Designing a nanobody against a Frankia DUF1918 protein

How does a binder cover a patch of beta sheet where oily side chains lie among charges of both signs? That is the problem posed by this site on a DUF1918 domain-containing protein from Frankia. Its phenylalanines and valines offer surface to bury, while its arginines and glutamates need water or polar partners. Every structure and outcome here comes from a predictive model, and none has been tested experimentally.

The target sequence is: MRAHPGDTLVVHRHTTRQPDRLGEIFEVRSVAGDPPFAVRWSGTGHVSFVYPGPDAEIRHRDEEACGGAG

The starting nanobody is: QVQLQESGGGLVQAGGSLRLSCAASGSISNILMDGWYRQAPGKQRELVAAILSGGEIHYANSVKGRFTISRDNAANTVYLQMNSLKPEDTAVYYCNVISLDSYGRLVYYWGQGTQVTVSS

Co-folded model of the target and the binder:
Amino acid sequence: MRAHPGDTLVVHRHTTRQPDRLGEIFEVRSVAGDPPFAVRWSGTGHVSFVYPGPDAEIRHRDEEACGGAG
Amino acid sequence: QVQLQESGGGLVQAGGSLRLSCAASGSISNILMDGWYRQAPGKQRELVAAILSGGEIHYANSVKGRFTISRDNAANTVYLQMNSLKPEDTAVYYCNVISLDSYGRLVYYWGQGTQVTVSS
Repeated sequence: MRAHPGDTLVVHRHTTRQPDRLGEIFEVRSVAGDPPFAVRWSGTGHVSFVYPGPDAEIRHRDEEACGGAG
Repeated sequence: QVQLQESGGGLVQAGGSLRLSCAASGSISNILMDGWYRQAPGKQRELVAAILSGGEIHYANSVKGRFTISRDNAANTVYLQMNSLKPEDTAVYYCNVISLDSYGRLVYYWGQGTQVTVSS
């Protein structure tokens, strides 16, 4: 799983009644975008390193999609 | 305007040690991460070590057990102690600080880089 600064990490909860946990990815270990991701979690502002598991997905910032139109 | 100043780089024999320092010229508020990166010729820049604001530390696998990152909050300085150096550690080392501005936007600070050369 790869990401870039500005992407959103979305962590799905075990039940559908709980909202997803969202965090801003503000750093990655290389330009290749490999984990761990440095994440600032929404709501709390807590920062942590994350190796994403199977319950996680990356929501890419629109910048990459716009770059493809250029 | 706050600047980061690296020091402690140089030429060292394999197996030797160096200590890098990164000092900020002024206060940076709302720091999320202090980090050290390196870039060897023809290679992409990679994160070597980082401390998050909550105290969590990360090391690249290639340096675990040999490098130690630490922070002296009173001196507003971050260190990278590099032991058991190998020729493969030869690179320009950059310090980095990531913070939030008053609007919640990410602000990235980078040093100019310091050369570390490890001879065999």

Numbering runs sequentially along each chain, with no antibody scheme. At the start, the nanobody's CDR1 and CDR3 loops gather around the target's Phe26, CDR2 lies along the target's strand from Val47 to Phe49, and the framework meets target Glu27, Arg29 and Val31. All substitutions are in the nanobody, and each variant is made from and compared with the template, the best design so far.

Q: In CDR2, Ser53 grazes the target's Val47, while Glu56 rests on target Phe49 and hydrogen-bonds to its backbone. What do S53W and E56L do?

A: The calculation strongly disfavors them and finds no reliable binding arrangement. Leucine's side chain cannot make that hydrogen bond, and tryptophan may be too bulky. Either could be responsible.

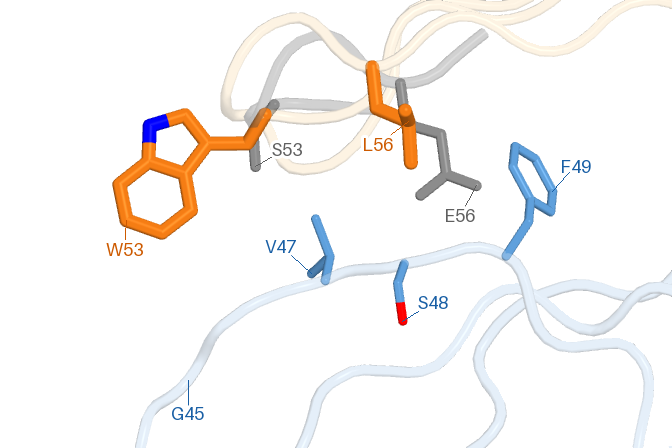
S53W and E56L near target Val47, Ser48 and Phe49, with old side chains gray, new ones orange and target residues blue. Dashes in these pictures mark polar contacts in a single prediction; the discussion ignores those that don't recur across predictions.

Q: Leu32 in CDR1 sits against the target's Phe26, Arg40 and Val47, and Tyr108 in CDR3 hydrogen-bonds to the backbone of Phe26. How do L32F and Y108F fare?

A: They are predicted to impair binding severely, leaving the nanobody's position uncertain. A rigid ring may fit poorly in leucine's space, although Tyr108 also loses its hydroxyl.

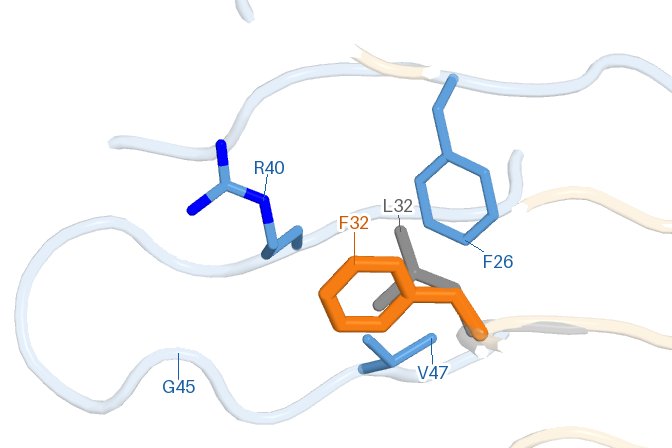
L32F beside target Phe26, Arg40 and Val47.

Q: L32Y changes the same leucine, and E56N shortens the side chain that reaches the target's Phe49 backbone. What follows?

A: By the model, this variant is far less likely to bind, and no convincing complex emerges. Tyrosine may crowd its neighbors, and asparagine, though polar, may lack glutamate's reach.

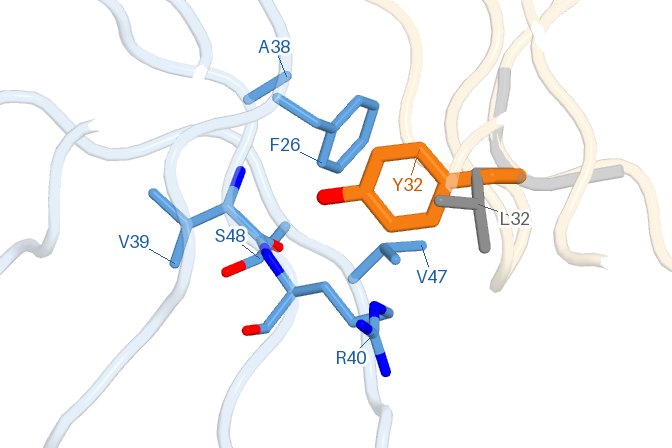
L32Y near target Phe26, Arg40 and Val47, overlaid on the template's pose.

Q: Leu52 in CDR2 lies across the target's Val47, Ser48 and Phe49, and Leu100 in CDR3 leans on target Arg40. What happens with L52F and L100M?

A: The pair is heavily disfavored by the calculation, which cannot place the nanobody with confidence. Both positions stay hydrophobic, so oiliness alone appears insufficient. The ring may sit awkwardly on the strand.

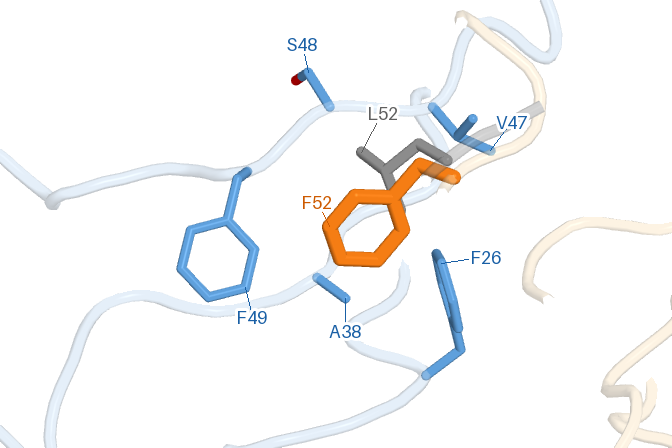
L52F with target Val47, Ser48 and Phe49.

Q: What if L32F, at the target's Phe26, Arg40 and Val47, is paired with L52I, on the strand from Val47 to Phe49?

A: Predicted binding falls sharply, with no dependable docking. Isoleucine matches leucine in size but branches nearer the backbone, which could matter. However, L32F is common to this variant and an earlier poor one, so it may suffice to explain the loss.

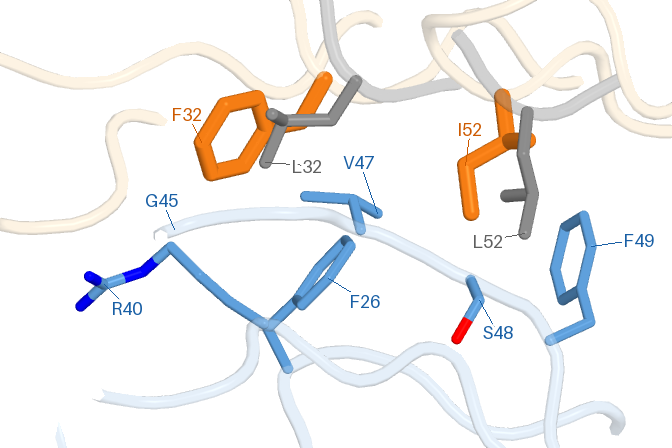
L32F and L52I among target Phe26, Arg40, Val47 and Phe49.

Q: L52N puts an amide where leucine covers the target's Val47 to Phe49, and I98V trims a CDR3 residue touching target Phe26 and Glu27. How does this compare?

A: The variant is less likely to bind, by the model, though it still docks. Asn52 hydrogen-bonds to the Val47 backbone and keeps touching Val47 and Phe49, but leaves Ser48. Val98 retains only Phe26, while the nanobody's Met33 gains contact with Phe49. The new bond probably does not repay the lost hydrophobic cover.

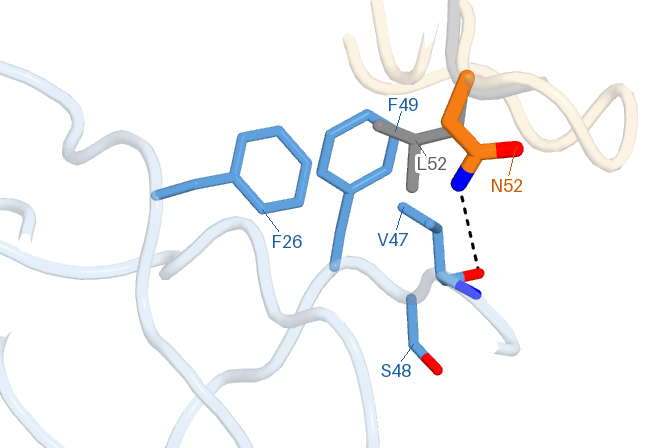
L52N beside target Val47, Ser48 and Phe49.

Q: Ser53 only brushes the target's Val47, and Glu56 bonds to the target's Phe49 backbone. What comes of S53V and E56I?

A: The calculation disfavors them by a wide margin and settles on no clear pose. As with leucine at 56, the side-chain hydrogen bond becomes impossible, a plausible cause, though Val53 may contribute.

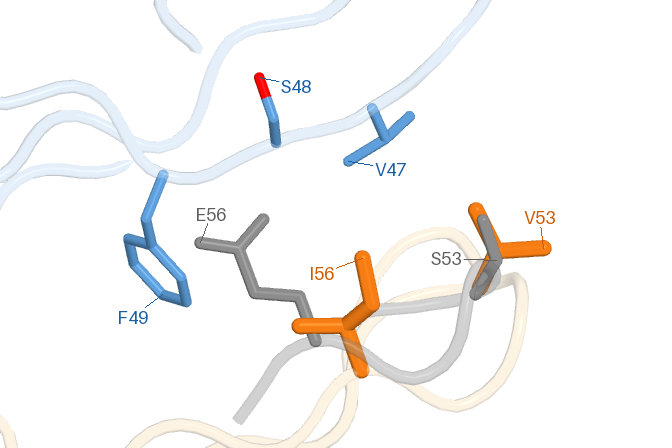
S53V and E56I near target Val47, Ser48 and Phe49.

Q: In CDR2, Gly54 hardly reaches the target's Val47, and His58 rests against target Pro36 and Phe49. What do G54S and H58D bring?

A: They are predicted to improve binding, and this variant becomes the template. Ser54 touches Val47 and hydrogen-bonds to its backbone. Asp58 stays on Phe49 and forms a salt bridge with target Arg29. Nearby, the nanobody's Tyr59 gains a backbone hydrogen bond to Arg29, Leu52 reaches Phe26, and Glu56 meets Ser48. Supplying partners for the target's polar groups probably helps, but the credit cannot be divided between the substitutions.

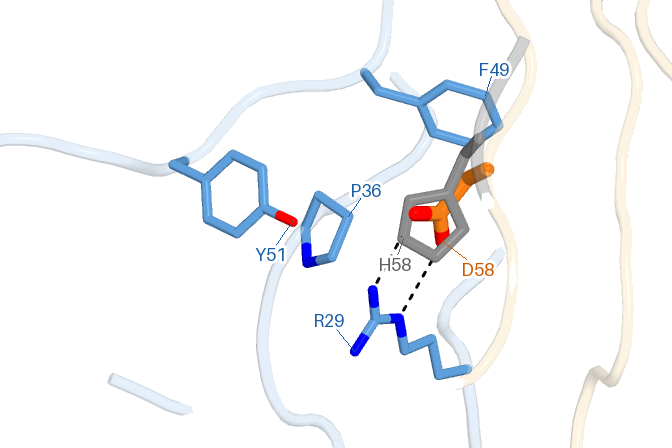
H58D with target Arg29, Pro36 and Phe49.

Q: Met33 in CDR1 contacts the target's Phe26 and Glu27, and Tyr108 bonds to the Phe26 backbone. What is the effect of M33K and Y108I?

A: Binding becomes much less likely in the model, which offers no trustworthy complex. Lysine could in principle pair with Glu27, but burying its charge beside Phe26 may cost more. Isoleucine also removes tyrosine's ring and hydroxyl.

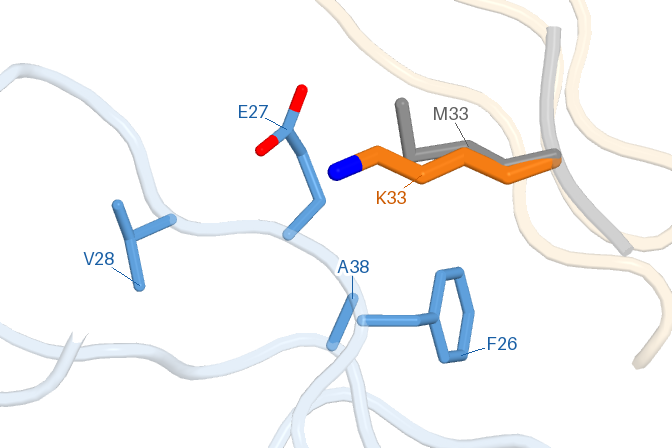
M33K near target Phe26 and Glu27, overlaid on the template's pose.

Q: L32K replaces the leucine at the target's Phe26, Arg40 and Val47, while E56T replaces the glutamate along target Ser48 and Phe49. How do they fare?

A: A large impairment of binding is predicted, and the docking is unresolved. Lysine would bring positive charge close to Arg40, and threonine may be too short to bond as glutamate does.

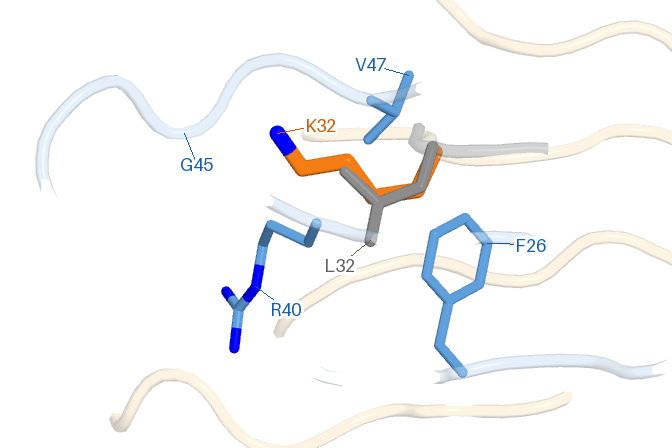
L32K beside target Phe26, Arg40 and Val47.

Q: L32G removes that leucine's side chain, and L106K changes a CDR3 leucine lying on the target's Glu24 and Phe26. What results?

A: This variant is strongly disfavored by the calculation, with no well-defined placement. Lysine seems a reasonable neighbor for Glu24, so suspicion falls more on glycine, which would uncover the hydrophobic patch and loosen CDR1.

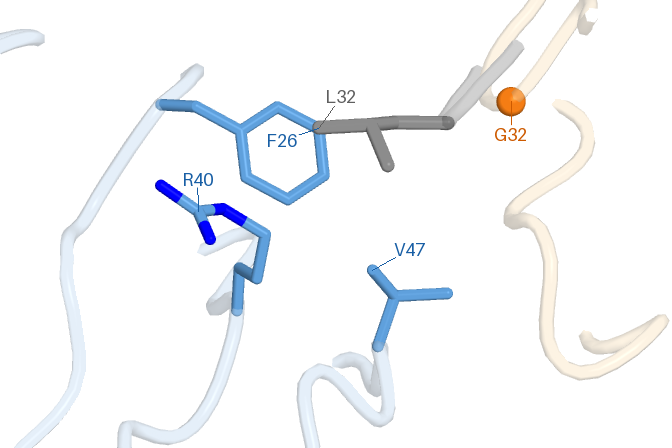
L32G near target Phe26, Arg40 and Val47, overlaid on the template's pose.

Q: Ser54 and Glu56 hydrogen-bond to the target's backbone at Val47 and Phe49, respectively. What happens with S54L and E56M?

A: The model rates the variant far less likely to bind. Met56 still touches Ser48 and Phe49 but makes no hydrogen bond, and Leu54 has no lasting target contact. The nanobody's Leu52 also loses Phe26, and its Leu106 loses Glu24. This strand seems to need polar partners as well as cover.

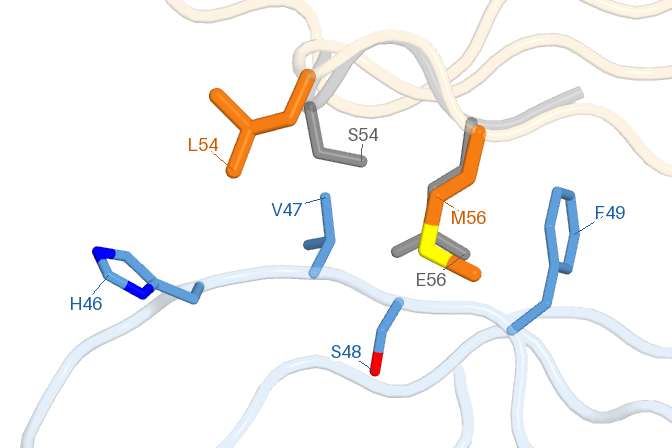
S54L and E56M along target Val47, Ser48 and Phe49.

Q: S54N changes the serine bonded to the target's Val47 backbone, and S99A changes a CDR3 residue with no regular target contact. What do they do?

A: Predicted binding is essentially unchanged, and the template stays. Asn54 keeps both the contact and the hydrogen bond with Val47, while Ala99 remains out of contact. Either small polar side chain appears to serve at 54.

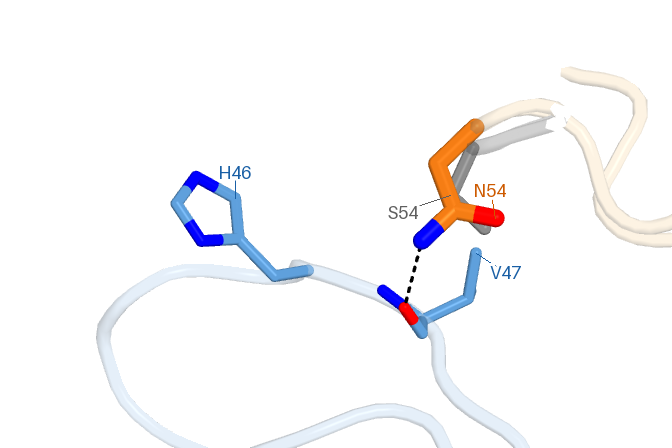
S54N beside target His46 and Val47.

Q: In CDR3, Leu100 leans on the target's Arg40, and Leu106 on target Glu24 and Phe26. How do L100D and L106R compare?

A: The calculation favors the pair, and both pass into the new template. Asp100 forms a salt bridge with Arg40, and Arg106 forms one with Glu24. Charge matching probably outweighs the costs: Arg106 lies near the like-charged Arg40, and Phe26 loses its contacts with Leu52 and residue 106, along with its hydrogen bond from Tyr108. That bond therefore looks dispensable, and a positive charge at 106 is evidently tolerated.

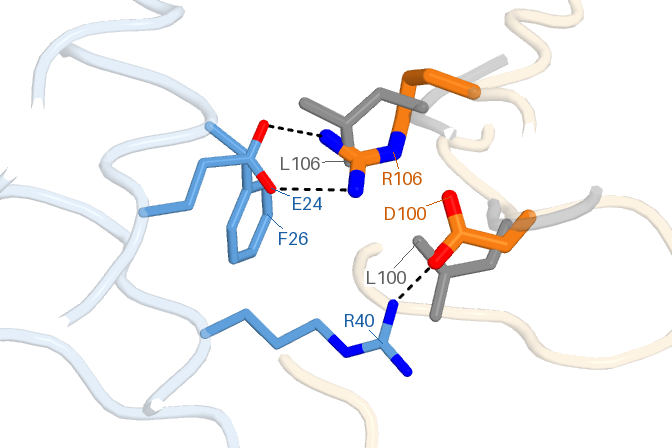
L100D and L106R with target Glu24, Phe26 and Arg40.

Q: Leu32 still sits against the target's Phe26, Arg40 and Val47, and Tyr59 in CDR2 bonds through its backbone to target Arg29. What follows from L32Q and Y59W?

A: They are predicted to impair binding greatly, and no credible pose appears. Tryptophan retains the backbone atoms, so Tyr59's contact does not explain the loss. Glutamine's amide may be a poor replacement for leucine on a largely hydrophobic patch.

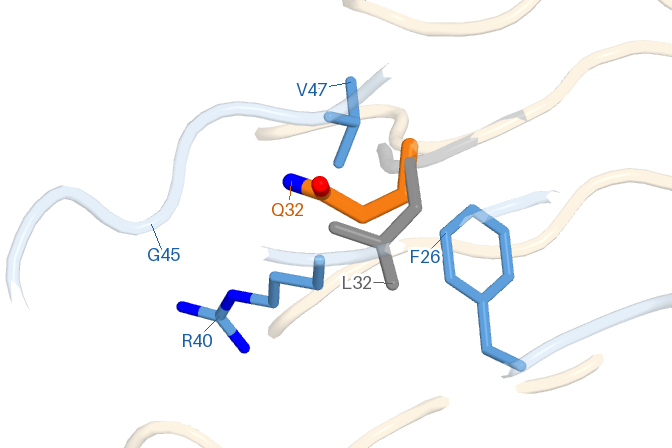
L32Q near target Phe26, Arg40 and Val47, overlaid on the template's pose.

Q: Ser54 bonds to the target's Val47 backbone, and Asp58 pairs with target Arg29 while touching Pro36 and Phe49. With CDR3 now altered, what does restoring the starting residues through S54G and D58H do?

A: The reversal is disfavored by the calculation. Gly54 merely grazes Val47, and His58 keeps Pro36 and Phe49 but has no salt bridge. The nanobody's Tyr59 loses its bond to Arg29, Leu32 leaves Arg40, and Tyr37 rests less against Glu27. Ala50 regains Phe49 and Tyr108 its bond to Phe26, apparently without compensating. The polar CDR2 pair thus seems useful with either CDR3.

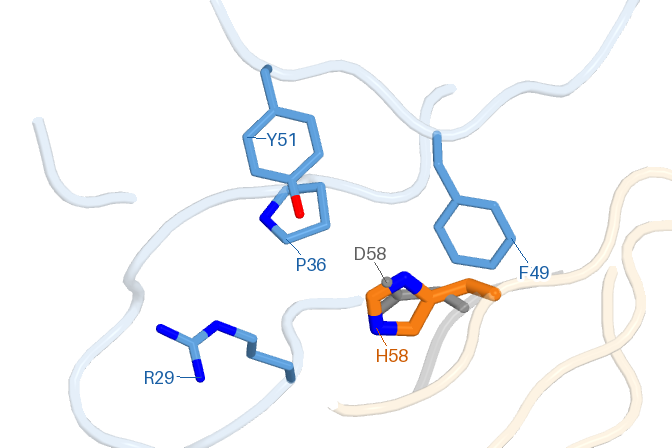
D58H with target Arg29, Pro36 and Phe49.

The best design overall carries G54S, H58D, L100D and L106R. The model finds it far more likely to bind than the starting nanobody, with moderate confidence in the interface.

Its sequence is: QVQLQESGGGLVQAGGSLRLSCAASGSISNILMDGWYRQAPGKQRELVAAILSSGEIDYANSVKGRFTISRDNAANTVYLQMNSLKPEDTAVYYCNVISDDSYGRRVYYWGQGTQVTVSS

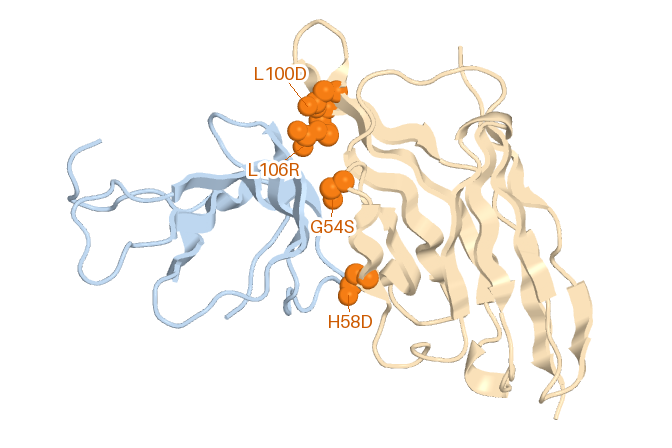
The final complex, with the target pale blue, the nanobody pale orange and side chains that differ from the start as orange spheres.

For this target, the predictions favor a hydrophobic center with polar partners around it. The nanobody's Leu32, Met33, Leu52 and Ile98 cover the target's Phe26, Val47 and Phe49. Its framework adds Tyr37 hydrogen-bonded to target Glu27, Leu47 backbone-bonded to Arg29, and Gln44 against Val31, none of them varied here. The target backbone at Val47 and Phe49 is best met by serine or asparagine at 54 and glutamate at 56. The target's charges favor their opposites: Asp58 for Arg29, Asp100 for Arg40 and Arg106 for Glu24.

The predictions argue against aromatic, polar or absent side chains at 32, replacing Leu52, burying a charge at 33, and making 53, 54 or 56 hydrophobic. Every variant that changes Leu32 or Glu56 is strongly disfavored. Because substitutions always come in pairs, though, these preferences for individual positions remain inferences.